Redesigning a nanobody against an archaeal HNH endonuclease

The target is an HNH endonuclease from Archaea: MSISLKQLEKAIKKSYCRESCHYKFLWDDKSLPDSAGHCRVVSLIVNDYFGGDILYSNVKGNPKWDHYWNRLDNGKEVDFTMDQFPKNVKFVKFKIISRKDVLSSKRTQKGYRILKKRLFKIL

The starting nanobody, numbered sequentially along its chain, is: QVQLQESGGGLVQAGGSLRLSCKASGIIIEEYEMTWYRQAPGKERELVALIPPGYPDYTVDSVKGRFTISRDNVQNTVYLEMNNLKPEDTAVYYCNAEDDKTDDDYWGQGTQVTVSS

This is the structural model for those sequences.
């Protein structure tokens, strides 16, 4: 597969839908970007195309608010769903999390299948 | 055996307040996404408020500022504090428990809330 990070990001943005969102109430909130509720699924897709690590953390001061993103083999961090957070957001120290652990959630499995299918139609 | 038991419903005048309770047995509510839904006659069941494990608690816009969801982990009970009630809040209110790692999906029997004008 020979696509750039920029091409993948554009394709992912066109692929978001309510059914791929982890929490449907986030999609229905018009004040949030379409990326909200997609960090788990997007981290898996970036990992599919570029490998590397999936990173996991929580919003500092809000341990209920999880975040997932990527670090490529060259050390570059990739976070296509960062726009869901306030400008000054801070996170606790991240951990590396396996694909198996991210996919342990049935909601994540469903959203991943849906977004991949929609992405295939665009790429 | 998992049971969710709602209580605290009833008849109240517009502007009044009610506190709904959902007592759980057979699960530990801290580990579940706990949700209040409601269903008015002839309408689809709709989300009111929830406490998900991986996200801050959420309340829908139509009740934001009037309803508050909370939990008491010692009593294994979820609450819905309803203030400034309106006739359009009239519905059967249901407690739901869901684990996003399994297909487990538990429902209470519901409690009627009726708001008179």

Every structure and binding effect described here comes from computation, not from measurement at the bench.

The first variant, Gly54Ser in the nanobody's CDR2, scores far above the starting design. Glycine only grazes the target, whereas serine hydrogen-bonds to the target's Arg40 and, through its backbone, to Tyr23. Nearby, the binder's Pro53 packs against Tyr23, while its Pro52 gains a backbone hydrogen bond and its Asp57 a salt bridge, both with the target's Lys64. A small polar side chain seems to help seat the whole loop. This becomes the baseline.

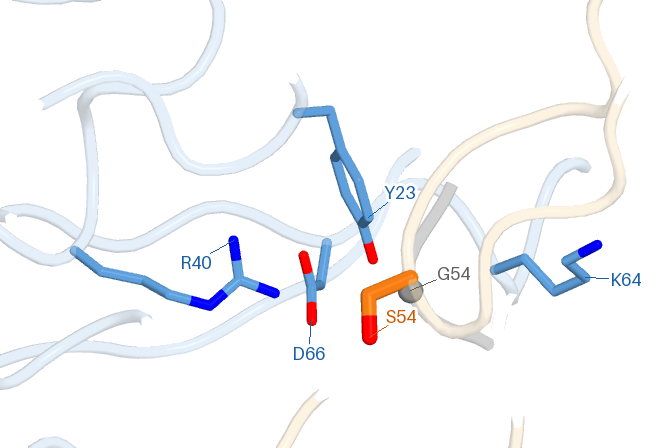
Gly54Ser beside the target's Tyr23, Arg40, Lys64 and Asp66, with the old side chain gray, the new one orange and target residues blue. Throughout, dashed lines are the polar contacts of just the one model drawn; the text counts only contacts that most of the models share.

With Asp100Glu in CDR3, the modelled interface improves. Both acids hydrogen-bond to the target's His22 and lie against its Arg107, but the backbone bonding moves from target Ser105 to Lys106 and Arg107. The longer side chain may let the loop settle there while still reaching His22. Glu100 joins the baseline.

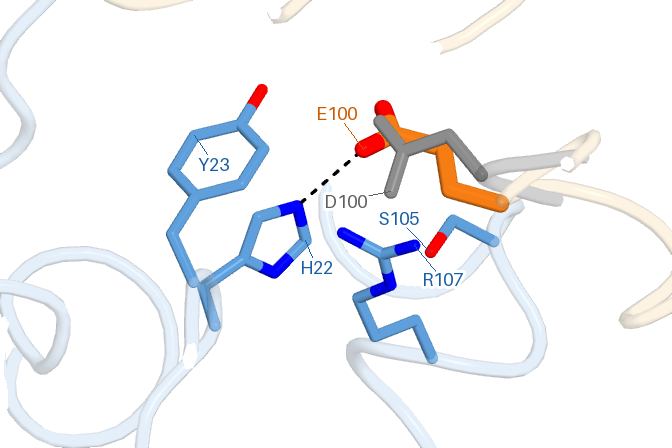
Asp100Glu with the target's His22, Tyr23, Ser105 and Arg107.

Ile28Thr and Glu31Asp, made together in CDR1, leave the ranking about where it was. Neither position has a steady contact with the target before or after, and the pair is not kept.

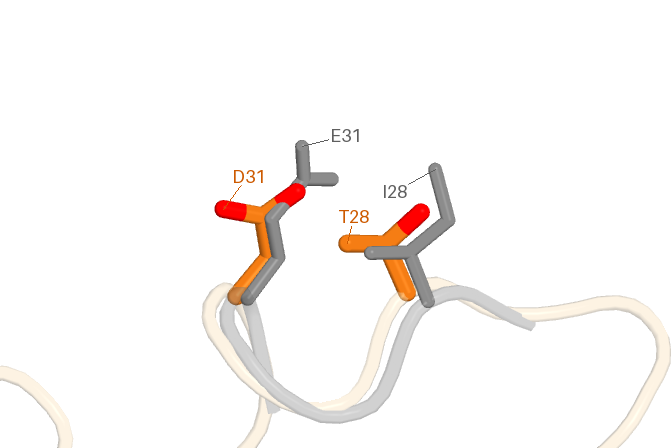
Ile28Thr and Glu31Asp, with no target residue close enough to draw.

Glu31Asp alone also scores level with the baseline. It shortens an acid that has no lasting partner on the target, and Glu31 stays.

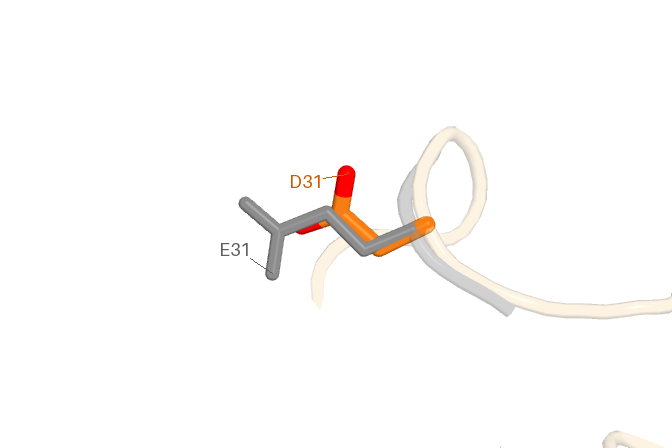
Glu31Asp, with no target residue near enough to show.

Asp103Ser in CDR3 ranks lower. Aspartate forms a salt bridge with the target's Lys110, while serine merely brushes Lys106 and Arg107 on the same helix. The likely cost is giving up a charge pair with little in return, though the binder's Ser54 also loses a hydrogen bond to target Asp66. The baseline stands.

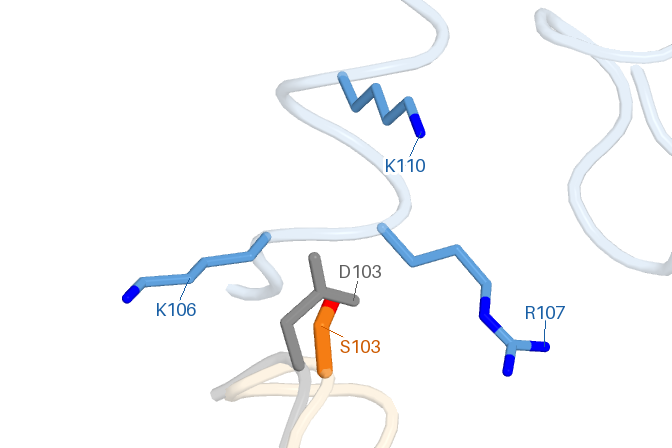
Asp103Ser with the target's Lys106, Arg107 and Lys110.

When Glu33Gln in CDR1 is combined with Leu50Val in CDR2, the modelled interface deteriorates. Glu33 pairs with the target's Arg107 and packs on Tyr23; neutral glutamine loses these contacts and leans on target Phe25, which position 50 touches as either leucine or valine. The pose shifts, and the binder's Pro52 and Pro53 come off Tyr23. The lost salt bridge is a plausible cause, but the two changes cannot be separated. Both are dropped.

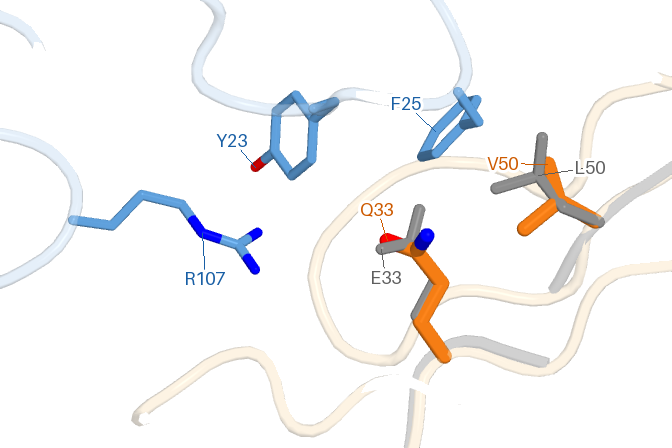
Glu33Gln and Leu50Val with the target's Tyr23, Phe25 and Arg107, the old binder laid onto the new pose.

Asp103Leu with Asp105Asn, both in CDR3, is predicted to boost binding. Leu103 gives up the salt bridge to target Lys110 and packs against Lys106 and Arg107, whose long side chains offer a greasy surface below their charged tips. That packing may repay the lost charge pair in a way serine could not. The binder's position 105 has no steady contact in either form, but its share of the gain is untested. Both changes enter the baseline.

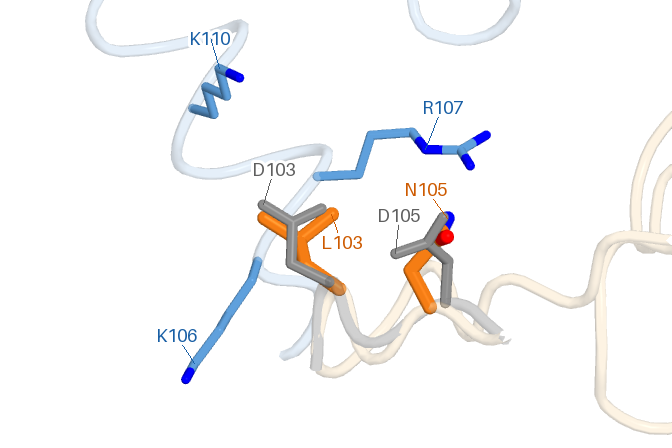
Asp103Leu and Asp105Asn with the target's Lys106, Arg107 and Lys110.

On this new baseline, Glu31Asp makes no real difference to the ranking. The position still has no stable contact with the target, and the change is set aside.

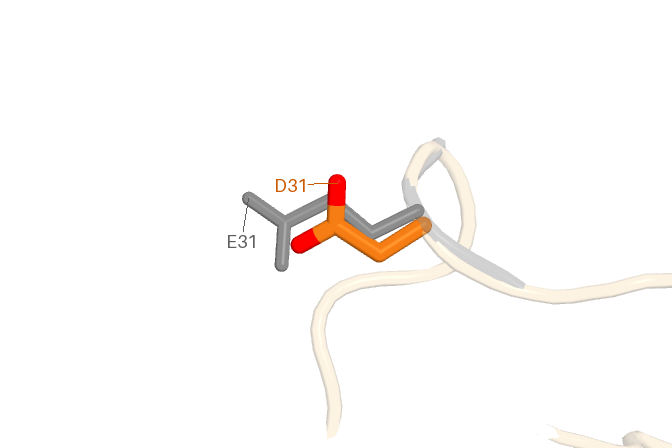
Glu31Asp, without any target residue in drawing range.

Pro53Gly in CDR2 scores about the same as the baseline. The proline ring's packing on the target's Tyr23 gives way to a backbone hydrogen bond with that residue, apparently an even trade. Proline stays for this round.

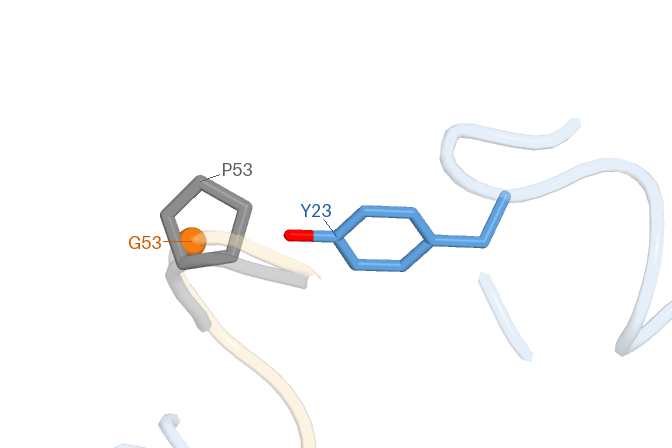
Pro53Gly next to the target's Tyr23.

A variant combining Pro53Gly, Ser54Tyr and Asp99Ser ranks higher. Tyr54 keeps the backbone hydrogen bond to the target's Tyr23 and replaces serine's hydrogen bonds to Arg40 and Asp66 with packing against Asp66. Gly53 makes only glancing contact, and position 99 in CDR3 has no steady contact before or after. The aromatic ring may help by covering more surface, perhaps accommodated by the flexible glycine, but no variant isolates it. All three changes are carried forward.

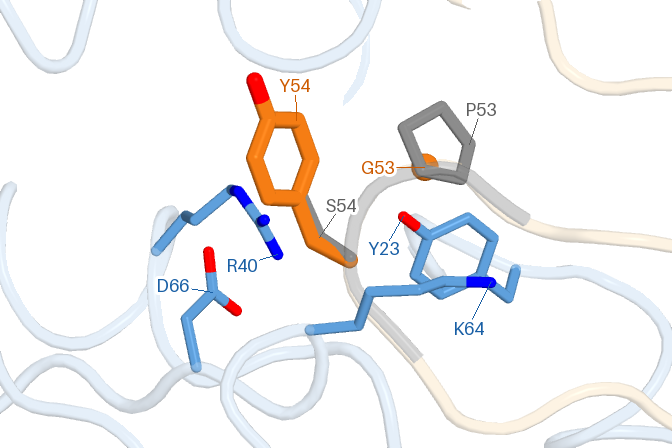
Ser54Tyr and Pro53Gly with the target's Tyr23, Arg40, Lys64 and Asp66.

Leu103Tyr scores far below the baseline. Leucine rests against the target's Lys106 and Arg107, but with tyrosine the complex cannot be placed reliably, so there are no new contacts to interpret. The larger, stiffer ring may not fit against this helix. Leu103 remains.

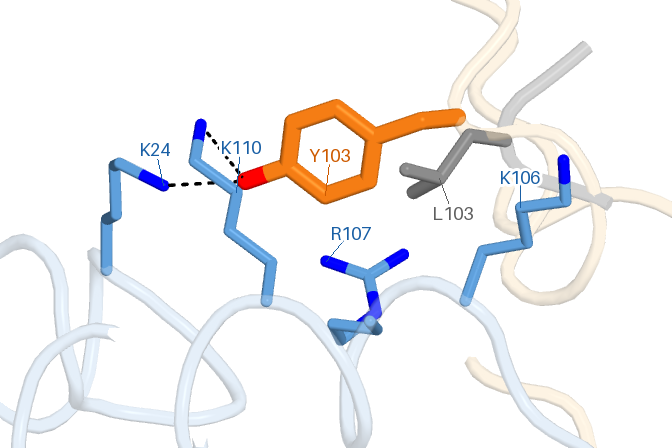
Leu103Tyr with the target's Lys24, Lys106, Arg107 and Lys110.

Glu100Leu is predicted to diminish binding sharply. In the current baseline, glutamate hydrogen-bonds to the target's His22 and Tyr23 and forms a salt bridge with Arg107. Leucine still packs on Arg107 and bonds to the target's backbone, but its side chain can make none of those polar links. This spot appears to need a polar, probably acidic, group, and the change is discarded.

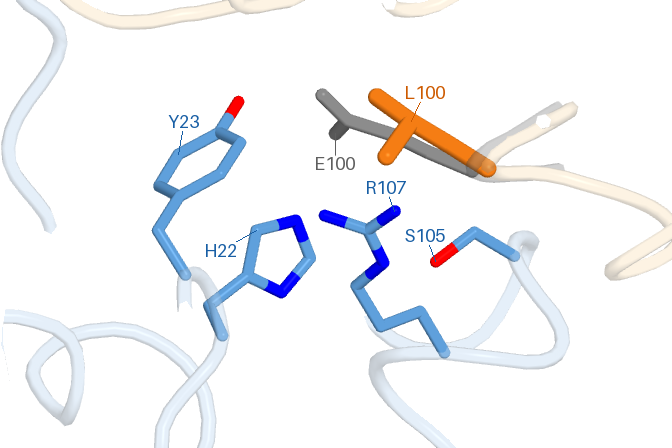
Glu100Leu with the target's His22, Tyr23, Ser105 and Arg107.

Tyr54Arg together with Tyr55Trp in CDR2 ranks lower. Arg54 adds a salt bridge to the target's Asp66 and hydrogen bonds to its Tyr56 and the backbone of Pro63. Trp55 packs on the same target residues as tyrosine does, namely Tyr23, Phe25, Leu26 and Trp65. Backbone bonding thins a little between binder 55 and target Lys64 and between binder Glu100 and target Ser105, but the contacts do not clearly explain the decline or say which change causes it. Neither is kept.

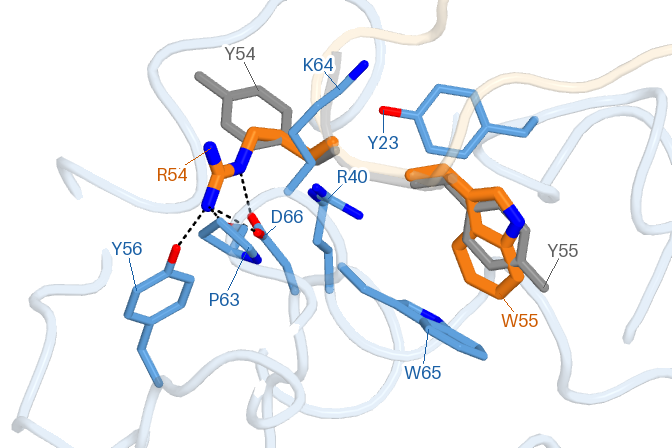
Tyr54Arg and Tyr55Trp with the target's Tyr23, Pro63, Lys64, Trp65 and Asp66.

With Tyr54Trp, the modelled interface holds roughly steady. Tryptophan preserves the backbone bond to the target's Tyr23 and the packing on Asp66, and extends onto Lys64. However, the binder's Arg71 now sits near that like-charged lysine, and its Tyr55 loses some backbone bonding there, which may offset the extra surface. The baseline keeps Tyr54.

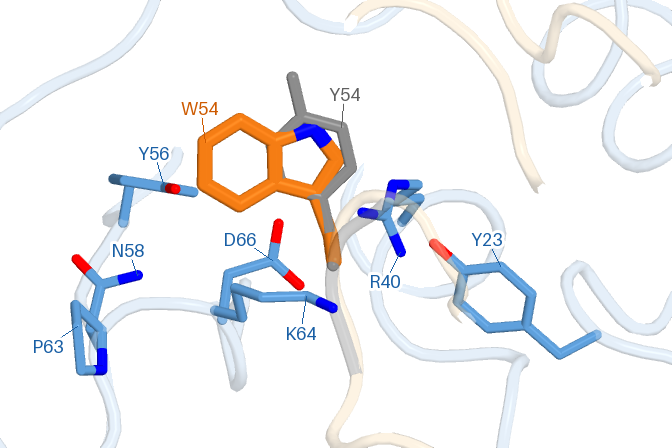
Tyr54Trp with the target's Tyr23, Arg40, Lys64 and Asp66.

Reverting with Glu100Asp scores on a par with the baseline. The shorter acid loses the hydrogen bonds to target His22 and Tyr23 and the salt bridge to Arg107, but its side chain bonds to target Ser105, and the binder's Glu33 picks up a hydrogen bond to Tyr23. Glutamate's earlier advantage thus seems to depend on its surroundings, and either acid finds polar partners that leucine cannot use. Glu100 stays.

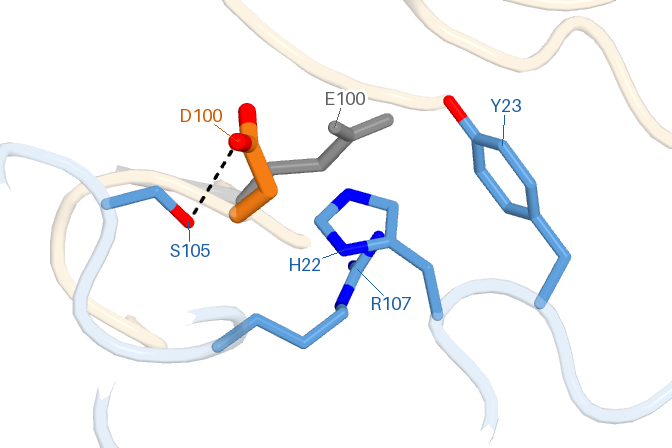
Glu100Asp with the target's His22, Tyr23, Ser105 and Arg107.

The variant carrying Ile51Arg and Tyr55Gly in CDR2 and Glu98Ser in CDR3 ranks far lower, and yields no dependable pose. It removes the ring nestled among the target's Tyr23, Phe25, Leu26 and Trp65, deletes Glu98's salt bridge to target Arg107, and puts a positive charge where Ile51 skims target Lys64. Any of these could hurt, so the blame cannot be assigned. All are discarded.

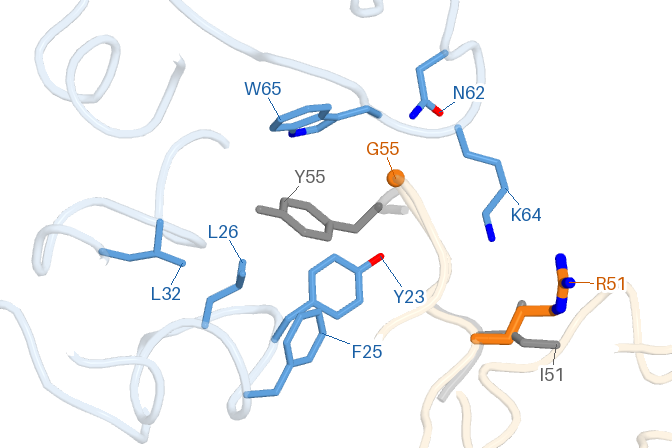
Tyr55Gly and Ile51Arg with the target's Tyr23, Phe25, Leu26, Lys64 and Trp65, the variant laid onto the earlier design's pose.

Gly53Val leaves predicted binding essentially unchanged. Valine, like glycine, only brushes the target's Tyr23 and Lys64, which suggests that this side chain matters little. Gly53 is retained.

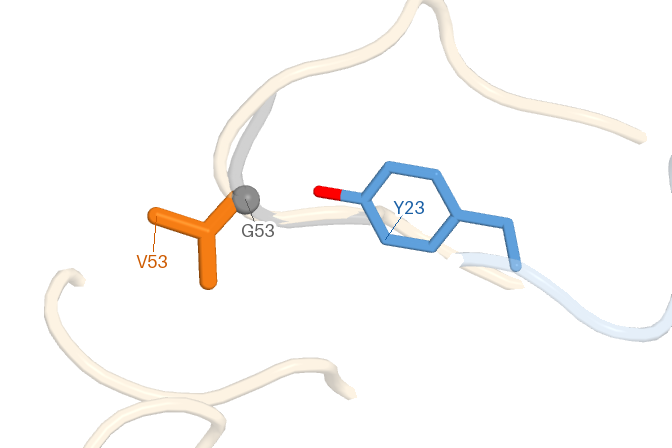
Gly53Val next to the target's Tyr23.

The best design is therefore the baseline carrying Pro53Gly, Gly54Tyr, Asp99Ser, Asp100Glu, Asp103Leu and Asp105Asn relative to the start. It scores far above the starting nanobody, and its interface is predicted with confidence.

Its sequence is: QVQLQESGGGLVQAGGSLRLSCKASGIIIEEYEMTWYRQAPGKERELVALIPGYYPDYTVDSVKGRFTISRDNVQNTVYLEMNNLKPEDTAVYYCNAESEKTLDNYWGQGTQVTVSS

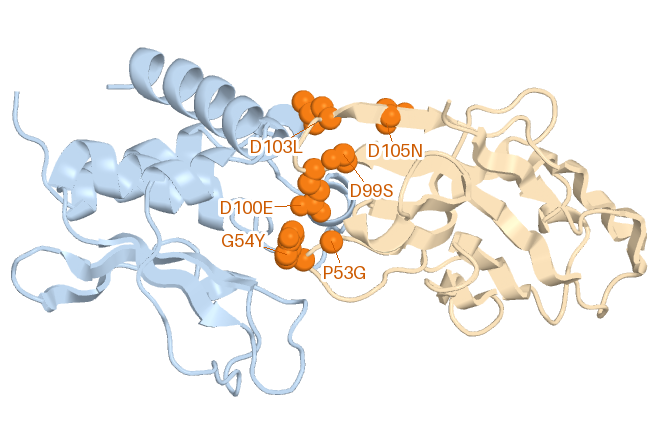
The whole final complex, with the target pale blue, the binder pale orange and side chains that differ from the start as orange spheres.

The predictions favor a binder that covers two areas of this target. On the hydrophobic patch of Tyr23, Phe25, Leu26 and Trp65, they favor an aromatic ring at binder position 55, supported by the binder's Leu50, Pro52, Pro56 and Tyr58, with its Asp57 paired to target Lys64. Most of these were never varied alone, so their roles rest mainly on modelled contacts. At binder position 54, serine does much better than glycine, and tyrosine or tryptophan serves about equally in the best design.

Around the target's Arg107, the predictions favor acids at binder positions 33, 98 and 100, with the clearest evidence at 100, and a medium-sized aliphatic side chain such as leucine at 103. Binder positions 28, 31 and 53 tolerate the changes tried. The predictions argue against leucine at 100 and serine or tyrosine at 103, and, less certainly because the changes came in groups, against neutralizing Glu33 or Glu98, pairing Arg54 with Trp55, or removing the ring at 55.